# Designing a minibinder for N-alpha-acetyltransferase 40

A binding site that combines an exposed strand edge with a partly greasy, positively charged helix poses a mixed chemical problem. The strand offers backbone hydrogen bonds, while the helix offers hydrophobic packing among lysines and arginines whose charges need water or a partner. Such a site was presented by N-alpha-acetyltransferase 40 from Euphyllophyta, the target of a 71-residue minibinder. Every structure and outcome described here was computed, and nothing was measured.

Target sequence: MQQNMEQYYGTEWPKEEKVKCREMIAPEARYIFVYEVPIVISNTKKRLMPTNDHKGDVVGFVHYRFIMEEELPVLYVYELQLEPCIQGKRLGKLLMQLLERIARKNCMAAIMLTVQKANLSAMFFYTSKLGYCISRISPSRVDPVVGLGKSYEILCKAFDQEAKNKLE

Starting binder: MSRRSRRIEVERDEDLDDEEDREEAIEILLDLVDEVEDGEVAEAFFRLIQADEDDEDEEEDESVIIRLVQN

A model of the two together, with the target as the first chain:
């Protein structure tokens, strides 16, 4: 994954003594893991045993955080990966819908993420199916000349009008 | 971190294409997020049924565990 959206210091959060929003916007990483459960179809009709074998392989995960962006609290999706074997199962949509619900429940003004420009299917998925737009803070919107040299866009979906004005 | 996880098994035989089943899965996961305390892990088990017509893939049931981690 490109580290353009991910600060290299994501594990070492700066300590500012006057930061009042820290209690509301914890910089802690939060994860959702998707594990494939092994299914044995041989002569032993074993049912699924999700806890028997340290679970199957990780076939997807999400890394997200609550951060401040343009003075707004947002849920930022730092990483979302799904193995191709489960991409046709609508899990990506379910995960994003879950994240949007988490964001709203935690009083976030928007949800934001980075997508590679070359990943046309992802760009189409977020913008056409989930209602995301290219954020005002995306390099292409901040400075079109600089944006031409960047491989990514920052997408967002704002949940209120103030956030739309500032981020969309 | 504590691996003392609360396991809530939810068996859904429904296709996640079905909006009702997807919304129900999201509500279950949201409840788990609310119930997980610092340092806990919650897991939900979903059975994914993909009946996209009679493709030669002949998709069978696949199951996943969705694990929520809060530090």
């Amino acid at each position: 994954m490109q580290q353009n959206m991910e600060q290299y210091y994501g594990t070492e959060w700066p300590k500012e003594e006057k930061v009042k929003c820290r209690e509301m916007i914890a910089p802690e990483a939060r994860y959702i893991f998707v594990y494939e459960v092994p299914i044995v179809i041989s002569n032993t009709k074993k049912r699924l045993m999700p806890t028997n074998d340290h679970k199957g392989d990780v076939v997807g995960f999400v890394h997200y955080r609550f951060i401040m962006e343009e003075e707004l609290p947002v849920l930022y999706v730092y990483e979302l990966q799904l193995e191709p074997c489960i991409q046709g199962k609508r899990l990506g949509k379910l995960l994003m819908q879950l994240l949007e619900r988490i964001a709203r429940k935690n009083c976030m003004a928007a949800i934001m993420l980075t997508v590679q420009k070359a990943n046309l299917s992802a760009m189409f998925f977020y913008t056409s199916k989930l209602g995301y737009c290219i954020s005002r803070i995306s390099p292409s919107r901040v400075d079109p000349v600089v944006g031409l040299g960047k491989s990514y866009e920052i997408l967002c979906k704002a949940f209120d009008q103030e956030a739309k004005n500032k981020l969309e | 971190m504590s691996r003392r996880s609360r396991r809530i098994e939810v068996e859904r035989d429904e296709d996640l294409d079905d909006e009702e089943d997807r919304e129900e899965a999201i509500e279950i996961l949201l409840d788990l997020v609310d119930e997980v305390e610092d340092g806990e892990v919650a897991e939900a088990f979903f059975r994914l049924i993909q009946a996209d017509e009679d493709d030669e893939d002949e998709e069978e049931d696949e199951s996943v565990i969705i694990r929520l981690v809060q530090n």

In the starting model, the binder's third strand paired with the target strand from Tyr31 to Val37. Its first helix lay against target Leu94, Leu98 and Ile102, with acidic side chains reaching target Arg101 and Lys105. Each variant was made from the current lead, initially this design, and compared with it. Swapped residues always belong to the binder.

Variant 1. The swaps were Asp17 to Glu, Glu43 to Ala, Arg47 to Tyr and Glu60 to Asn. Asp17 and Glu43 had formed salt bridges with target Arg90 and Lys55, respectively. Binder Arg47 lay near the target's own Arg47, and Glu60 had no steady contact. The variant was predicted to perform far worse than the current lead. No reliable pose emerged. Losing the bridge to target Lys55 may have contributed, but the swaps could not be separated.

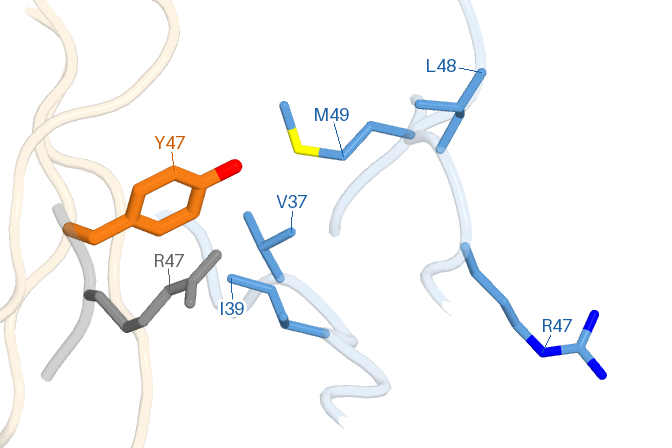
Arg47 to Tyr near target Val37, Ile39 and Arg47, with the old side chain gray, the new one orange and target residues blue. Throughout, dashed lines are the polar contacts of just the one model drawn; the discussion ignores those that don't recur across predictions.

Variant 2. Ile26 to Leu and Leu29 to Val in the first helix accompanied Glu59 to Tyr and Asn71 to His in loops. Ile26 had packed against target Gln97, Leu98 and Arg101, and Leu29 against target Leu98; the loop residues made little or no contact. The variant showed sharply reduced binding in the prediction. It could not be placed with confidence. Valine, shorter than leucine and less suited to helices, was a plausible but unproven cause.

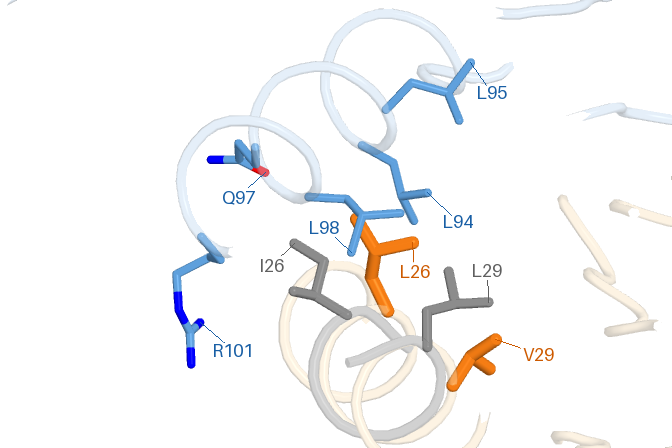
Ile26 to Leu and Leu29 to Val, overlaid on the lead's pose beside target Leu94, Gln97, Leu98 and Arg101.

Variant 3. This combined Arg3 to Ser, Leu29 to Ser, Ile65 to Val and Asn71 to Gln. Leu29 had touched target Leu98, while Ile65 paired its backbone with target Tyr35 and packed against that residue, Val37, Pro50 and Lys55. The others contributed little contact. The complex was predicted to bind far less tightly than the current lead. Its arrangement was uncertain, and shrinking two hydrophobic side chains may have removed too much packing.

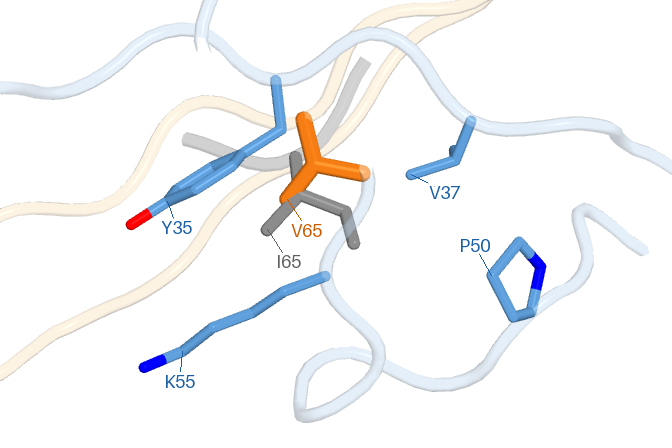
Ile65 to Val beside target Tyr35, Val37, Pro50 and Lys55.

Variant 4. The sole swap was Val69 to Ala, in the third strand. Val69 had made a backbone hydrogen bond with target Tyr31 and packed against target Phe33. The swap probably improved binding, according to the model, and this variant became the current lead. Alanine kept the hydrogen bond but lost the packing, and binder Leu48 lost touch with target Lys89. These contacts did not explain the gain.

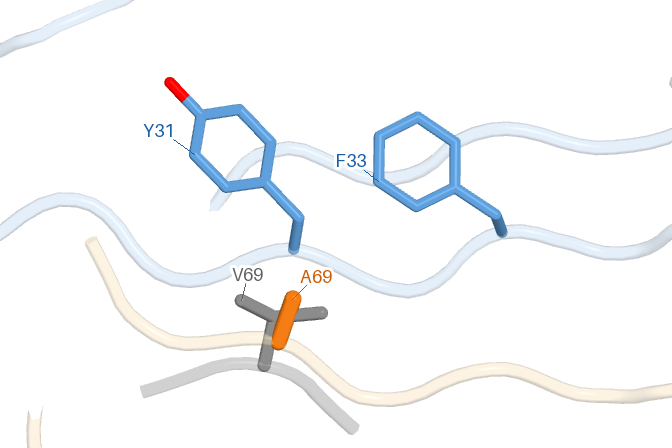
Val69 to Ala beside target Tyr31 and Phe33.

Variant 5. Asp34 to Leu replaced a helix residue that had both packed against target Lys105 and formed a salt bridge with it. With leucine, affinity was expected to rise, and the swap was carried forward. Leucine kept the packing, while binder Glu62 gained contact with target Ile86. Lysine's long hydrocarbon stem can suit a nonpolar neighbor, and leucine favors helices more than aspartate does; either could have outweighed the lost bridge.

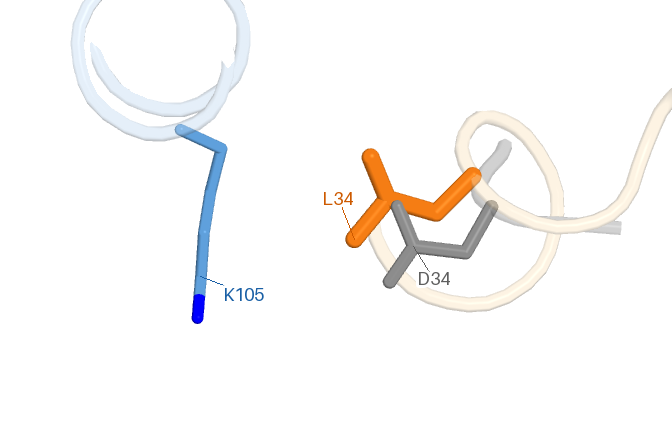
Asp34 to Leu beside target Lys105.

Variant 6. The swaps were Gln50 to Glu, Glu62 to Gln, Val64 to Thr and Gln70 to Glu. Gln50 had no steady contact, and Glu62 touched target Ile86 and the like-charged Glu36. Val64 packed against target Val34 and Tyr35, and Gln70 against target Arg30. Against the target, the variant performed far worse in the model. No dependable pose was found. Threonine's hydroxyl may have been unwelcome among hydrophobic neighbors, although no variant isolated it.

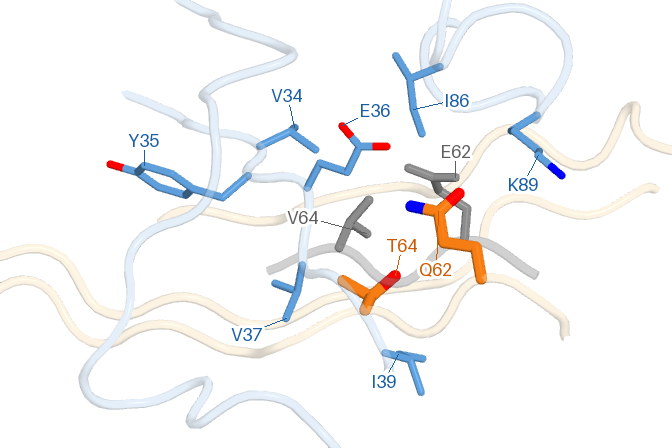
Glu62 to Gln and Val64 to Thr, overlaid on the lead's pose near target Val34, Tyr35, Glu36 and Ile86.

Variant 7. Ile26 to Leu was tested alone, where isoleucine had packed against target Leu94, Gln97, Leu98 and Arg101. Predicted binding was essentially unchanged, and the current lead stayed. Leucine reached the same residues; elsewhere, binder Gln50 gained target Arg90 and binder Leu16 lost target Leu91. Either isomer apparently filled this space, making the swap an unlikely sole cause of the decline in variant 2.

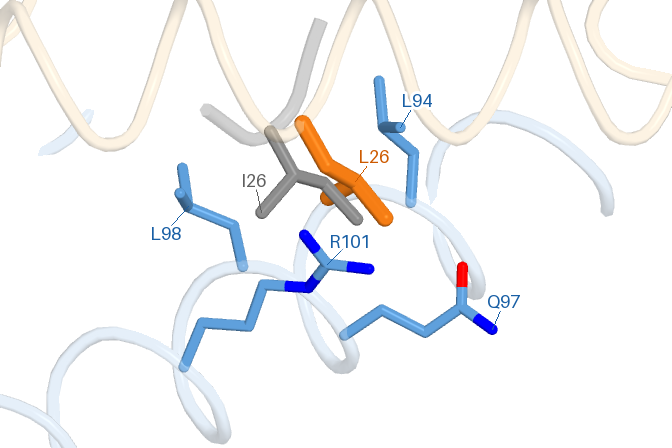
Ile26 to Leu beside target Leu94, Gln97, Leu98 and Arg101.

Variant 8. Leu16 to Val altered a loop residue that had packed against target Arg90, Leu91 and Leu94. The complex was computed to bind far less tightly than the current lead. This single swap left no trustworthy pose. Valine is also hydrophobic, but shorter and branched nearer the backbone, so the site probably required leucine's reach or shape.

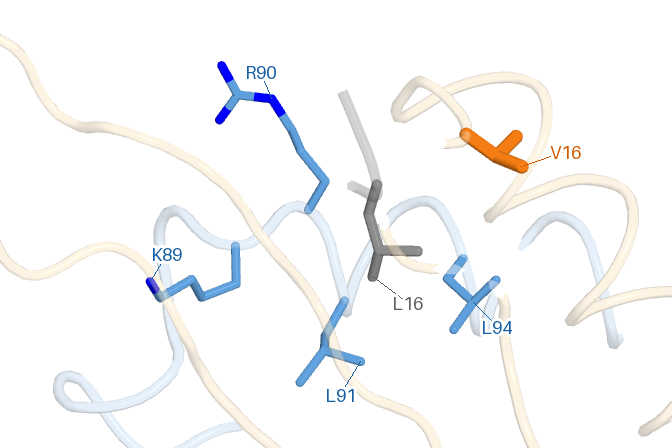
Leu16 to Val, overlaid on the lead's pose beside target Arg90, Leu91 and Leu94.

Variant 9. This carried Arg47 to Ile, Ile66 to Gln, Arg67 to Tyr and Asn71 to Phe. Arg47 had grazed target Ile39, and Ile66 packed against target Val34. Arg67 made a backbone hydrogen bond with target Phe33 and both packed against and hydrogen-bonded to target Tyr35. Asn71 paired its backbone with target Ala29. Together the swaps were predicted to impair binding severely. The binder's placement became uncertain, perhaps because a polar glutamine and a bulky tyrosine disturbed the pairing strand.

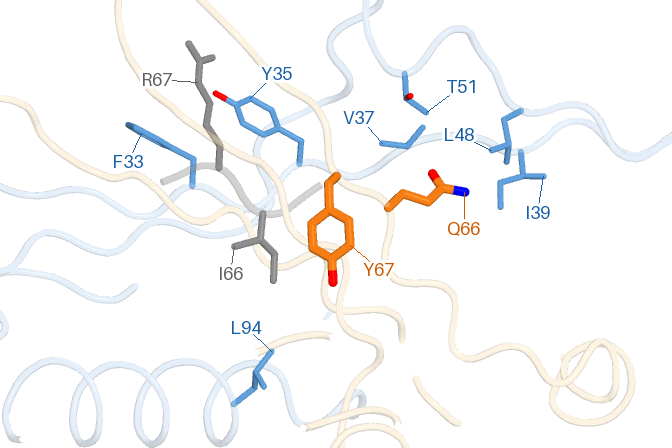
Arg67 to Tyr and Ile66 to Gln, overlaid on the lead's pose near target Phe33, Tyr35 and Val37.

Variant 10. Val64 to Ile and Leu68 to Phe enlarged two residues of the third strand. Val64 had touched target Val34 and Tyr35, and Leu68 target Ile32. Computed affinity rose, and both swaps entered the current lead. Ile64 kept only the Val34 contact, and binder Glu62 lost target Ile86, but Phe68 reached target Leu98 as well as Ile32. Spanning the target's strand and helix may have helped, though the credit belonged to the pair.

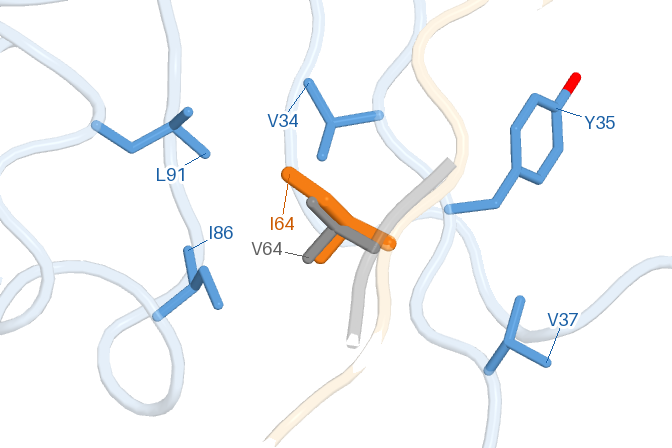
Val64 to Ile near target Val34, Tyr35 and Leu91.

Variant 11. The swaps were Glu14 to Val, Glu62 to Val and Gln70 to Lys. Glu14 had no steady contact, Glu62 lay near target Glu36, and Gln70 packed against and hydrogen-bonded to target Arg30. The variant was predicted to outperform the current lead and replaced it. Val14 remained uninvolved, and Val62 packed against target Glu36. Lys70 traded the hydrogen bond for a like-charge approach, while binder Arg67 lost its packing on target Phe33. Relief of repulsion at position 62 was a plausible, though untested, explanation.

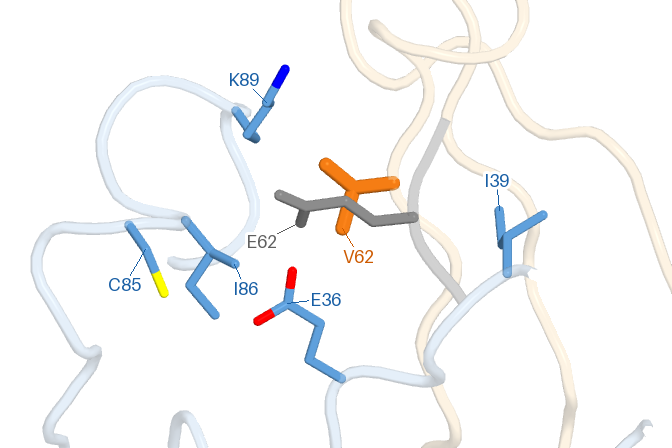
Glu62 to Val near target Glu36, Ile86 and Lys89.

Variant 12. Asp17 to Arg was paired with Ile26 to Leu. Asp17 had formed a salt bridge with target Arg90, and Ile26 touched target Leu94, Gln97 and Leu98. The variant showed about the same modelled binding and was not kept. Arg17 packed against target Arg90, Leu26 added target Arg101, and binder Val62 gained target Lys89. New packing may have offset the lost bridge.

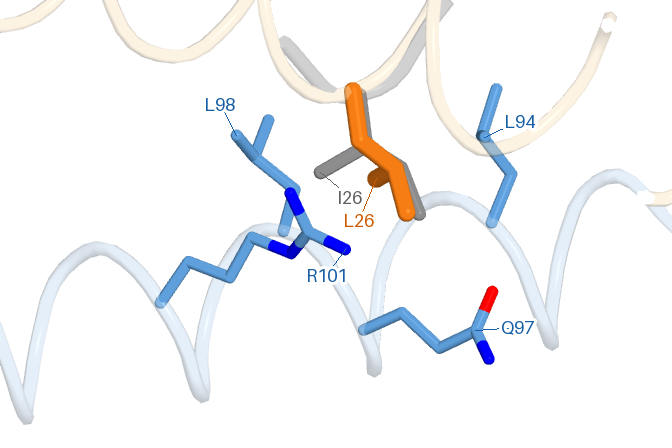
Ile26 to Leu among target Leu94, Gln97, Leu98 and Arg101.

Variant 13. Ile26 to Leu came with Asp57 to Glu and Asp61 to Glu. Ile26 had the same neighbors as before, Asp57 had no steady contact, and Asp61 only brushed target Ile39. The complex was predicted to bind about as tightly as the current lead, which was retained. Leu26 again added target Arg101. The glutamates preserved their charge and stayed peripheral, which probably explained their lack of influence.

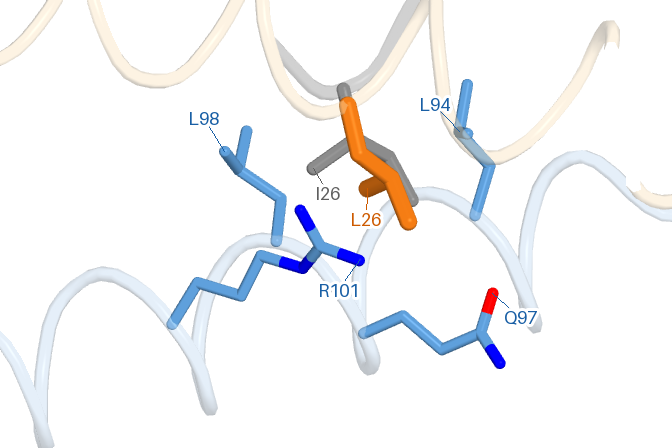
Ile26 to Leu facing target Leu94, Gln97, Leu98 and Arg101.

Variant 14. Asp17 to Arg alone reversed the charge of the residue bridging to target Arg90. The swap probably made no difference to predicted binding and was set aside. Arg17 packed against target Arg90, and binder Leu48 and Val62 both gained target Lys89. The bridge thus appeared dispensable, perhaps because water weakens exposed charge interactions.

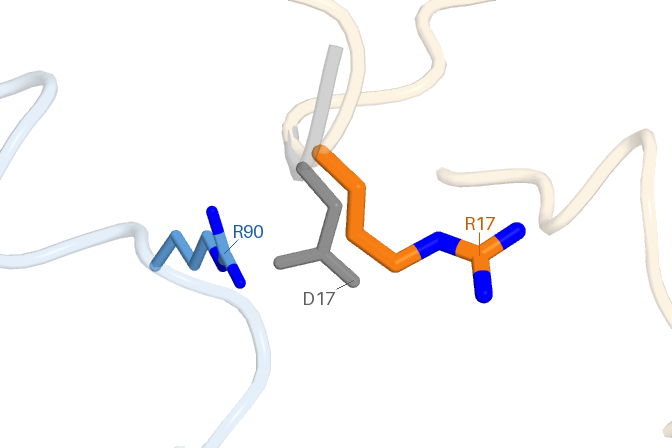
Asp17 to Arg beside target Arg90.

Variant 15. The swaps were Asp13 to Gly, Ile26 to Leu, Val33 to Ala and Arg67 to Lys. Asp13 had no steady contact, Ile26 touched target Leu94, Gln97 and Leu98, and Val33 touched target Ile102. Arg67 hydrogen-bonded to target Phe33 and Tyr35, packed against the latter and lay near target Lys55. Affinity was expected to rise, and the variant became the current lead. Gly13 stayed uninvolved, Leu26 added target Arg101, and Ala33 kept its contact. Lys67 retained the backbone bond and packed against both aromatic rings, shedding the Tyr35 hydrogen bond and the like-charge approach. Reduced repulsion may have helped, but no swap could be credited alone.

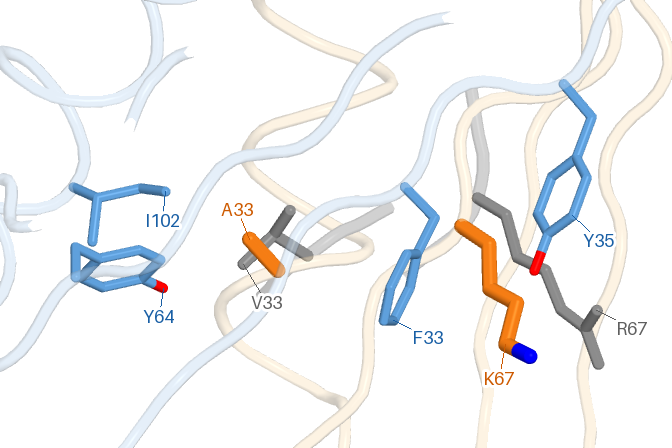
Arg67 to Lys and Val33 to Ala near target Phe33, Tyr35 and Ile102.

Variant 16. Phe68 to Trp enlarged the ring that had packed against target Ile32 and Leu98. The variant was predicted to perform worse than the current lead and was dropped. Tryptophan touched the same residues, so the contacts did not explain the loss; its larger ring may have fitted less comfortably.

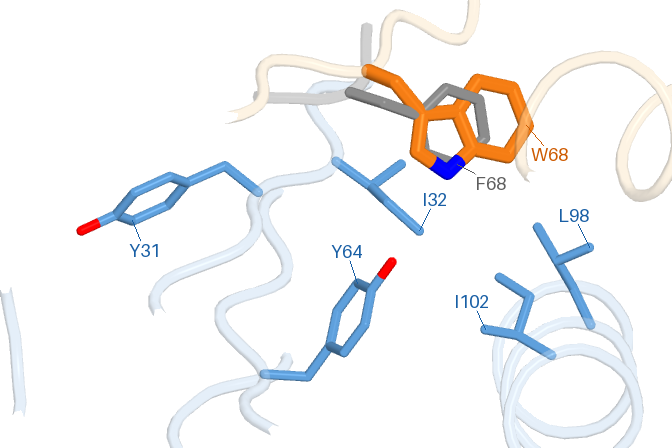
Phe68 to Trp near target Ile32, Leu98 and Ile102.

The best design was variant 15, which accumulated the swaps of variants 4, 5, 10, 11 and 15. It was predicted to bind far better than the starting design, with a confidently modelled interface.

Final binder: MSRRSRRIEVERGVDLDDEEDREEALEILLDLALEVEDGEVAEAFFRLIQADEDDEDEEEDVSIIIKFAKN

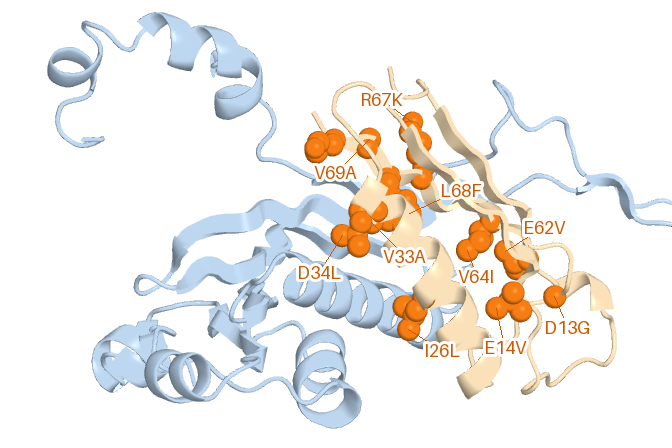
The final complex, with the target pale blue, the binder pale orange and side chains that differ from the start as orange spheres.

For this target, the predictions favored a strand pairing through binder positions 63, 65, 67 and 69 with target Val37, Tyr35, Phe33 and Tyr31. Along it, they favored isoleucine at 64 and 65, phenylalanine at 68 and alanine at 69; valine at 62 and lysine at 67 were favored only within groups of swaps. Against the target's helix, the preferred design placed leucines at 16, 29, 30 and 34, with leucine or isoleucine at 26 and room for alanine at 33. It retained Glu23 and Glu27 opposite target Arg101 and Glu43 opposite target Lys55, whereas the salt bridges from 17 and 34 were dispensable. The predictions argued most directly against valine at 16 and tryptophan at 68, and more tentatively against shrinking 29 or 65 or placing polar side chains at 64 or 66.